Mutating a minibinder against glutathione peroxidase

The target is a eukaryotic protein annotated as glutathione peroxidase.

Target sequence: MLAHGARAFRTNSRFFLPFTLFSSSANAQSSNPSARQLREMSVKNRVESTISENKVVVFSKSYCPYCRRAKSLFATEFPETEVTVVELDEDSEGSDIQAYLAQKTGQSTVPNIFINQKHIGGSDDLAGLNRVGGVKKLLL

Starting binder sequence: DNEDLELKLYLLAARIVSKLDELIGSSGSPGKEKKEFRKDKKEALKLASKIDDLSEEEREELIEEFEERIYELKKIAKRMKRKERKKSR

Computed backbone of the complex, before any changes:
């Protein structure tokens, strides 16, 4: 039995205690995330929503030739497919987004491409997947 | 679940083809080895065209084969780079 004198014995379930207690805690309401943690959660939520709500997402930099190449592949070969582009160099959260993507995927570079919520990789990965018929498969 | 295995196979096939193209284009690869790489590329593309027809068990087996092939291709690429450096003697 793990319940020794700790004020937080109460089975702290996410549902029954909106913010659990103290330390213990009769009430966990006094614990707030730091400003940094809130910013990181906001960036995470934004990236995850972008990926989940859009069939094709290209995280990009507007001056990058590889990014242009990836966007051109979709425009030329899949013109009926809507492509969501996030230009990180023009976005106030761009560096935070790129850091989150590196943590999420292991890829710190652009373009960083997702199709149907699956991480594809960069421009060369997209071109390779296209050569074997995989892009068409993902878009169906 | 089976769709996830299918996607993984397409991605692995793409990586194999990409690595083989790199080796074919390398100045360190002799012409006879380039011919073998082209043959291997053809085989990888042939296997990729059959992915949709494989059972879940067959897809799992092919994933292991593709992962092993990628590992071997990385070893070959490292050996080719060492040969290029020694060429400058």
């Amino acid at each position: 039995m793990l319940a020794h004198g700790a004020r937080a014995f109460r089975t702290n379930s996410r549902f029954f205690l909106p913010f659990t207690l103290f330390s213990s805690s009769a009430n966990a309401q006094s614990s707030n995330p730091s400003a940094r943690q809130l910013r990181e959660m906001s960036v995470k939520n934004r990236v995850e929503s972008t990926i989940s709500e859009n069939k094709v997402v290209v995280f990009s930099k507007s001056y990058c030739p590889y990014c242009r190449r990836a966007k051109s592949l979709f425009a030329t070969e899949f013109p009926e497919t809507e492509v969501t582009v996030v230009e990180l160099d023009e976005d106030s959260e761009g560096s935070d987004i790129q850091a989150y993507l590196a943590q999420k995927t292991g890829q710190s570079t652009v373009p960083n491409i997702f199709i149907n919520q699956k991480h594809i990789g960069g421009s060369d990965d997209l071109a390779g997947l296209n050569r074997v018929g995989g892009v068409k498969k993902l878009l169906l | 679940d089976n769709e996830d295995l299918e996607l993984k196979l397409y991605l692995l096939a793409a990586r194999i083809v990409s690595k083989l193209d790199e080796l074919i284009g390398s100045s360190g690869s002799p012409g006879k080895e380039k011919k073998e790489f082209r043959k291997d590329k053809k085989e990888a593309l042939k296997l990729a065209s059959k992915i949709d027809d494989l059972s879940e068990e067959e897809r799992e087996e092919l994933i292991e084969e593709f992962e092993e092939r990628i590992y071997e291709l990385k070893k070959i690429a490292k050996r080719m780079k060492r040969k290029e450096r020694k060429k400058s003697r």

All structures and outcomes here are computed, so each verdict on binding describes the quality of a predicted interface and has not been tested by experiment.

The first variant carries L11F. In the starting binder, Leu11 sits on helix 1 and rests against the target's Leu129. Predicted binding is much stronger, and the variant becomes the incumbent, the design on which further mutations are made. Phe11 keeps the old contact and also reaches target Ile120, while binder Ala13 settles against target Val132. The larger aromatic side chain probably covers this hydrophobic patch more fully than leucine can.

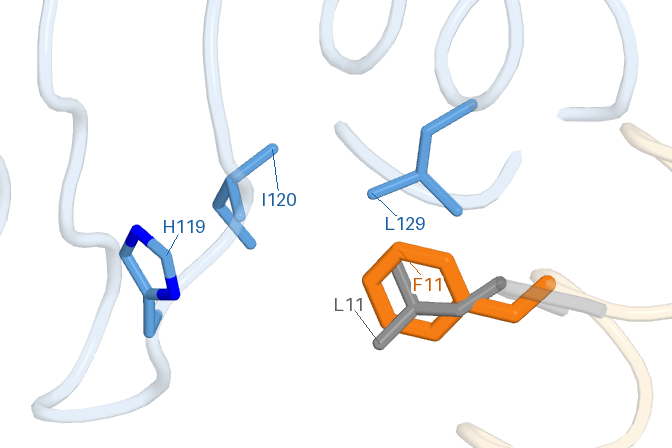
L11F near target His119, Ile120 and Leu129, with the old side chain in gray, the new one in orange and target residues in blue. Dashes in these pictures mark polar contacts in a single prediction; some don't hold up in repeat predictions, and the text doesn't count them.

Y10H/A13W changes two positions on helix 1. Tyr10 lies across the target's Val132, Gly133, Gly134 and Lys137, and Ala13 meets Val132. This variant is far inferior by the score. It cannot be placed reliably on the target, so its contacts are unknown. Histidine may cover too little surface, or tryptophan may not fit where alanine did.

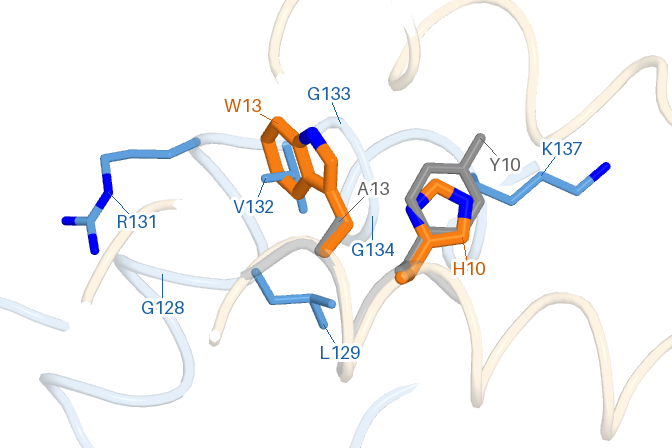
Y10H/A13W laid onto the incumbent's pose, with target residues including Val132, Gly133, Gly134 and Lys137.

In F11M/L45Q, the residues replaced are Phe11, which contacts target Ile120 and Leu129, and Leu45 on helix 2, which grazes target Arg131 and Val132. Predicted affinity decreases sharply. Met11 reaches the same partners as the ring did, and Gln45 brushes only Arg131. The contacts explain little, although flexible methionine may fit less snugly, and glutamine may be a poor substitute for a nonpolar side chain.

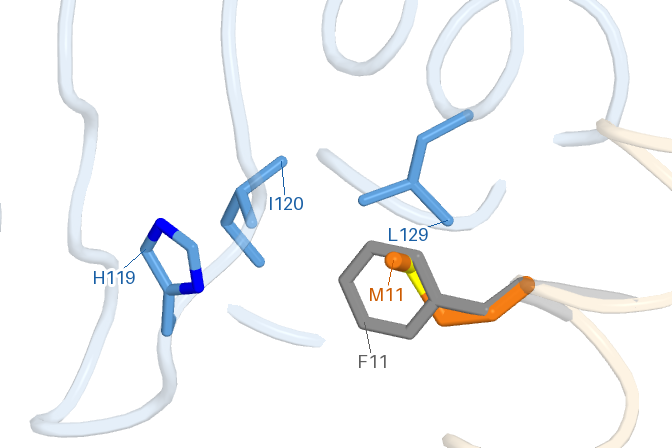
F11M near target His119, Ile120 and Leu129, with the old binder laid onto the new pose.

L7N/A14I alters helix 1 at Leu7, which leans on the target's Lys118 and Leu138, and at Ala14, which sits against its Gly128. The result is much weaker predicted binding, with no dependable model of the complex. Asparagine puts a polar group at a nonpolar contact, and isoleucine adds bulk close to the target's backbone. Either could be responsible.

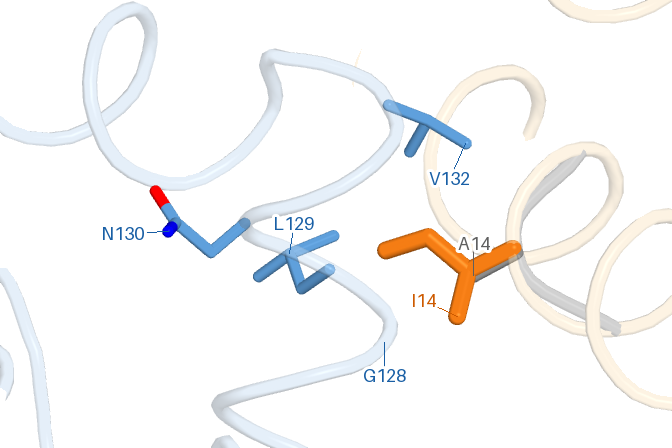
A14I laid onto the incumbent's pose, beside target Gly128, Leu129, Asn130 and Val132.

E6F replaces Glu6 on helix 1, which both lies along target Lys137 and forms a salt bridge with it. Predicted affinity is lower than the incumbent's. Phe6 still rests on the lysine but cannot pair with its positive charge, which suggests that packing alone does not make up for the salt bridge.

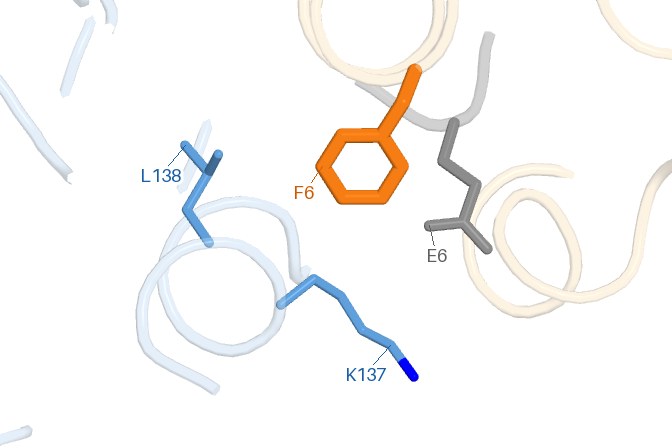
E6F with target Lys137 and Leu138.

V17I/D21N/A48I spans two helices. On helix 1, Val17 lightly touches target Arg131 and Val132, and Asp21 just reaches Arg131. On helix 2, Ala48 sits against Val132. By the score, the combination is far inferior. Both new isoleucines press on Val132, while Asn21 has no lasting contact. Crowding around the valine is a possible cause, as is the loss of a negative charge near the arginine.

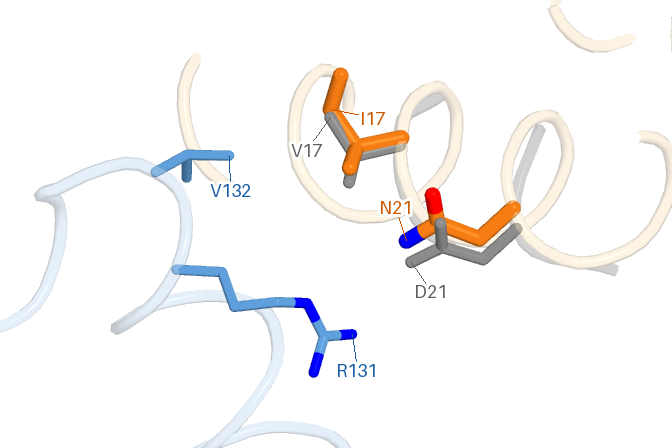
V17I/D21N with target Arg131 and Val132.

E6Q returns to binder Glu6 and its salt bridge with target Lys137, this time with a neutral side chain of nearly the same shape. Predicted binding is far weaker. Gln6 has no stable contact with the target, so charge seems to be what holds glutamate against the lysine. Phenylalanine may have cost less because it at least preserved the packing.

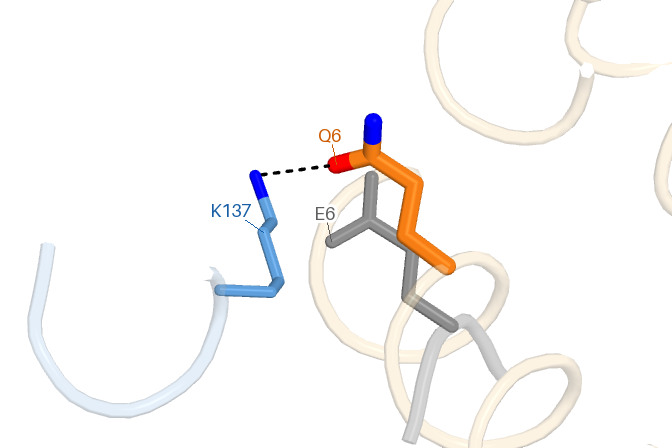
E6Q with target Lys137.

Y10M exchanges the binder's Tyr10, spread over target Val132, Gly133, Gly134 and Lys137, for methionine. Predicted affinity decreases. Met10 retains only Gly134 and Lys137, and the binder shifts so that its Ala14 meets Val132 in place of Ala13. Glycines leave the target's backbone accessible, and a flat ring probably covers such a surface better than a narrow chain.

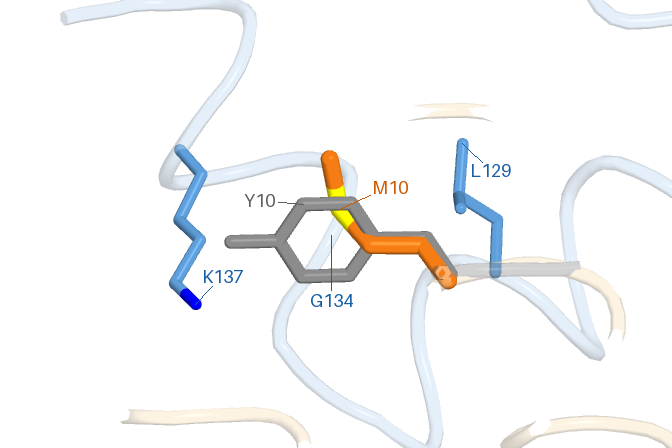
Y10M near target Leu129, Gly134 and Lys137, with the old binder laid onto the new pose.

Next comes D4W/F11D/A48M. Asp4 on helix 1 forms a salt bridge with target Lys118, Phe11 covers target Ile120 and Leu129, and Ala48 touches target Val132. Predicted affinity is much lower, and no trustworthy binding geometry emerges. Burying aspartate in a hydrophobic patch is likely to be costly, but the lost salt bridge and the added bulk at position 48 may also contribute.

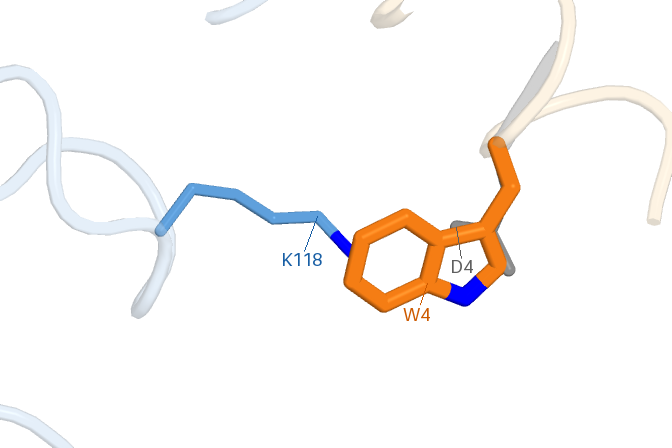
D4W laid onto the incumbent's pose, beside target Lys118.

Y10V puts a short, branched side chain in place of the tyrosine that spans the target's Val132, Gly133, Gly134 and Lys137. The variant proves far inferior by the score, and its position on the target is uncertain. Valine presumably lacks the reach that let methionine keep part of this contact, and it is also less favorable in a helix.

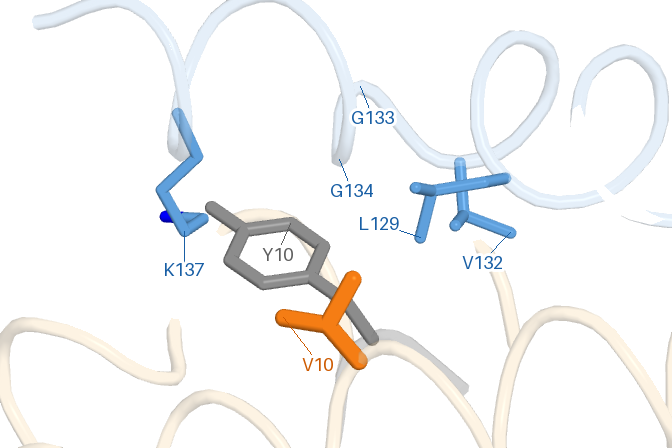
Y10V with target Leu129, Val132, Gly133, Gly134 and Lys137.

A13V enlarges binder Ala13, whose methyl group meets target Val132. Predicted binding becomes much weaker. Val13 touches the same residue, so the contacts alone do not account for the loss. One reasonable inference is that the helices approach too closely here to accommodate a branched side chain.

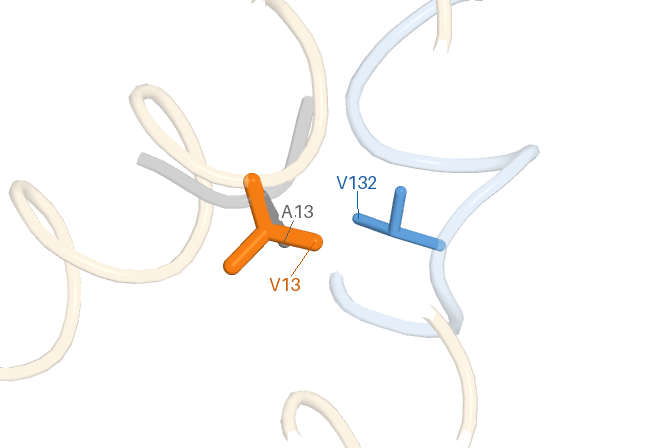
A13V with target Val132.

Y10H/A13M/A48V changes three binder residues that all contact target Val132, with Tyr10 also covering Gly133, Gly134 and Lys137. There is a large decrease in predicted affinity. The modelling gives no reliable arrangement of the complex, and the effects cannot be separated, though the result agrees with the earlier losses from replacing Tyr10 or enlarging Ala13.

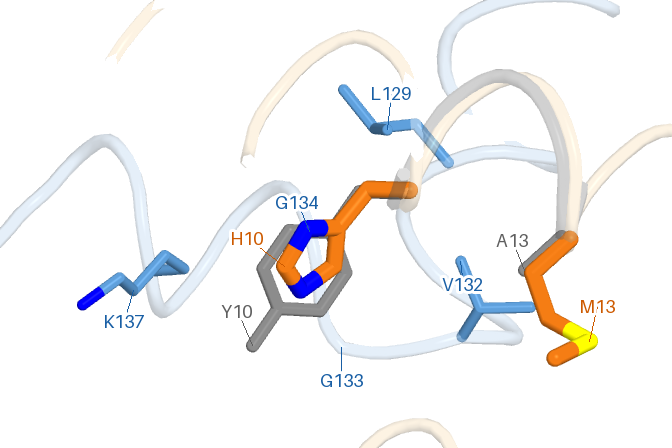
Y10H/A13M with target Leu129, Val132, Gly133, Gly134 and Lys137.

S18V mutates Ser18, a helix 1 residue with no consistent target contact. Predicted affinity increases, and S18V joins L11F in the incumbent. Val18 only skims target Asp124 and Gly128, but other contacts change. Binder Phe11 gains target Leu138 and binder Leu45 settles on target Arg131, while binder Ala14 loses Gly128. The binder's Lys41 also comes close to the like charge of Arg131. The benefit may come from this adjusted packing more than from valine's own contacts.

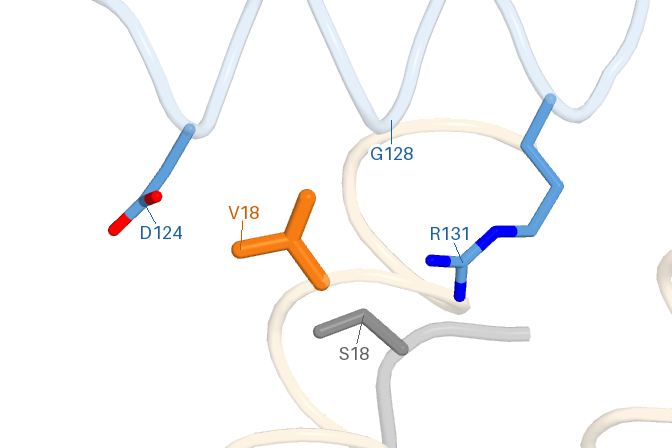
S18V with target Asp124, Gly128 and Arg131.

D1S changes Asp1, in the loop at the binder's N terminus, which does not engage the target. Predicted binding is essentially unchanged, and the mutation is not kept. Ser1 finds no partner either, as might be expected outside the interface.

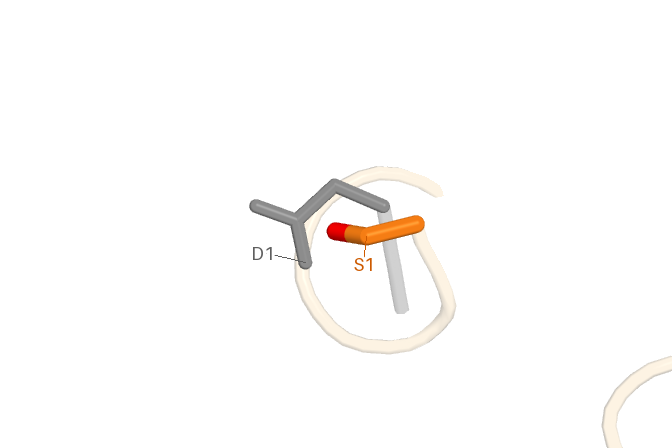
D1S, with no target residue close enough to be drawn.

L7I/K41L/K78R makes a mutation in each of three helices. Leu7 now rests on target Leu138, Lys41 on helix 2 lies near target Arg131, and Lys78 on helix 3 has no regular target contact. The variant is superior by the score, so all three mutations are carried forward. Ile7 contacts target Lys118 as well as Leu138, Leu41 grazes Arg131, and Arg78 stays out of the interface. Relief of charge repulsion and better packing at position 7 are both plausible reasons.

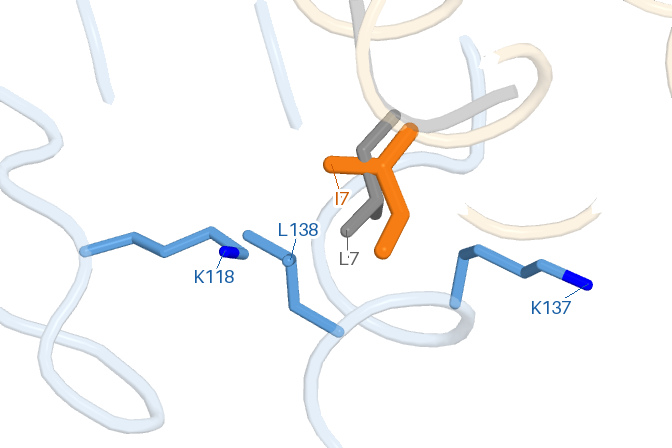
L7I with target Lys118, Lys137 and Leu138.

A48V now appears alone, at the helix 2 alanine that sits against target Val132. Predicted binding is weaker than the incumbent's. Val48 keeps that contact and binder Val17 also closes on Val132, but binder Leu45 loses its packing against target Arg131. The extra bulk may prop helix 2 away from the target.

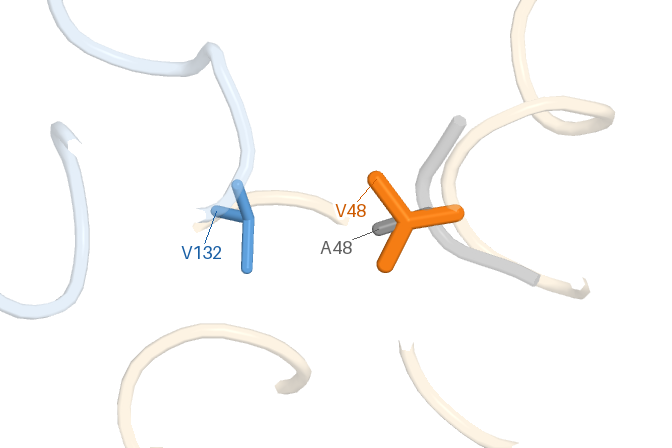
A48V with target Val132.

L41Q places a neutral, polar side chain where binder Leu41 lightly touches target Arg131. Predicted affinity stays about the same, and the incumbent keeps leucine. Gln41 forms a hydrogen bond with the arginine, perhaps only making up for bonds it would otherwise form with water. The position appears to accept either kind of uncharged residue.

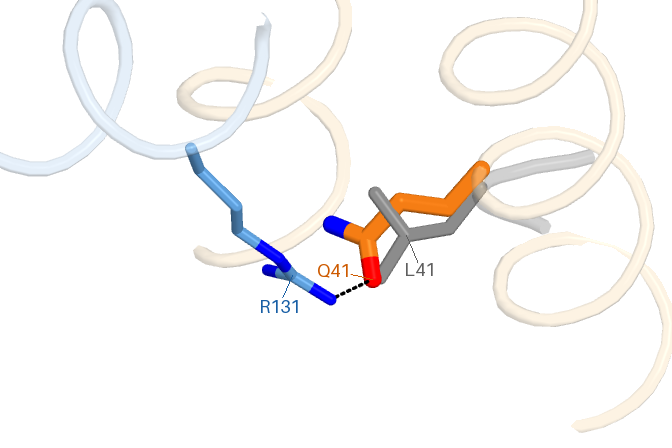
L41Q with target Arg131.

A48G/R59L removes the methyl group with which Ala48 meets target Val132 and replaces Arg59, a helix 3 residue without a persistent target contact. Predicted affinity is higher, and both mutations enter the incumbent. Gly48 makes only faint contact with Val132, Leu59 does not engage the target, and binder Ile7 gains target Lys137. Extra room at position 48 would fit the losses in variants with larger residues there, but an indirect effect of R59L cannot be excluded.

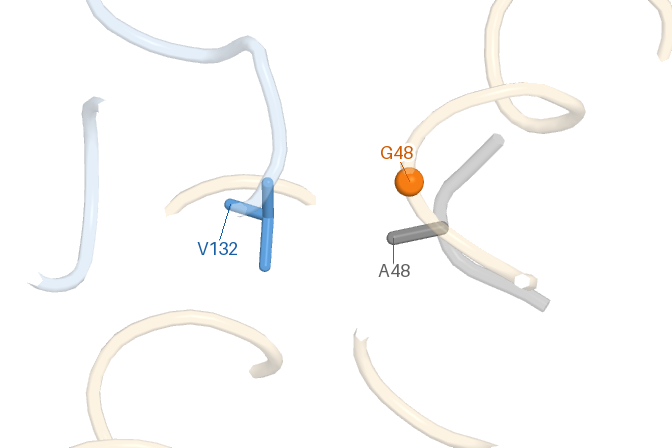
A48G with target Val132.

Y71R replaces Tyr71 on helix 3, which has no steady partner on the target. By the score, the variant is about level with the incumbent, and it is not adopted. Arg71 also stays clear of the target, which probably explains why so different a side chain matters so little.

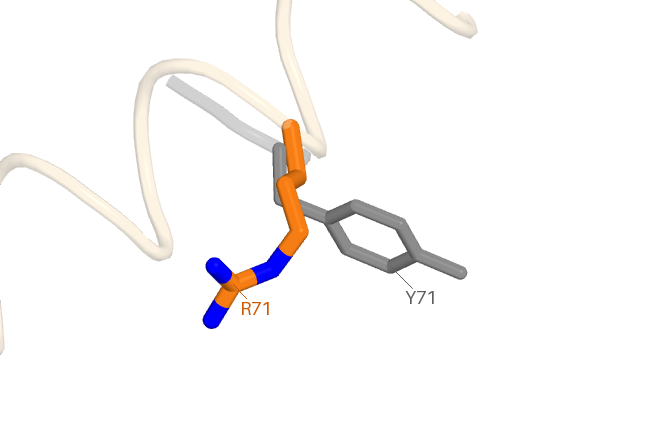
Y71R, with no target residue close enough to be drawn.

The best design overall is L7I/L11F/S18V/K41L/A48G/R59L/K78R. Its predicted binding is much stronger than that of the starting binder, and its interface is modelled with confidence.

Final binder sequence: DNEDLEIKLYFLAARIVVKLDELIGSSGSPGKEKKEFRKDLKEALKLGSKIDDLSEEELEELIEEFEERIYELKKIARRMKRKERKKSR

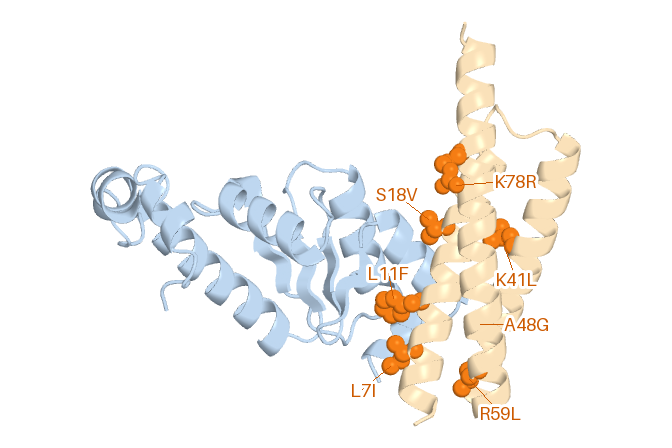
The final complex, with the target in pale blue, the binder in pale orange and side chains that differ from the start as orange spheres.

Against this target, the predictions favor an interface carried by binder helix 1 and centered on two aromatic residues. Tyr10 covers the target's Val132, Gly133, Gly134 and Lys137, while Phe11 occupies the hydrophobic patch of Ile120, Leu129 and Leu138. Nonpolar side chains support them: binder Ile7 lies against target Lys118, Lys137 and Leu138, binder Val17 and Leu45 rest on target Arg131, and valine is preferred to serine at position 18.

Where the binder closes on target Leu129 and Val132, the predictions favor small residues, with alanine at 13 and 14 and glycine or alanine at 48. Single mutations support this size limit at 13 and 48, whereas position 14 was changed only in combination. Acidic side chains suit the surrounding positive charges. Binder Glu6 and Asp52 pair with target Lys137 and binder Asp21 with target Arg131, and the evidence is clearest for Glu6. Position 41, also beside Arg131, does about equally well with leucine or glutamine.

The changes to avoid, by these predictions, are giving up either aromatic ring, neutralizing Glu6, adding bulk around target Val132 and, less certainly, placing a positive charge next to target Arg131.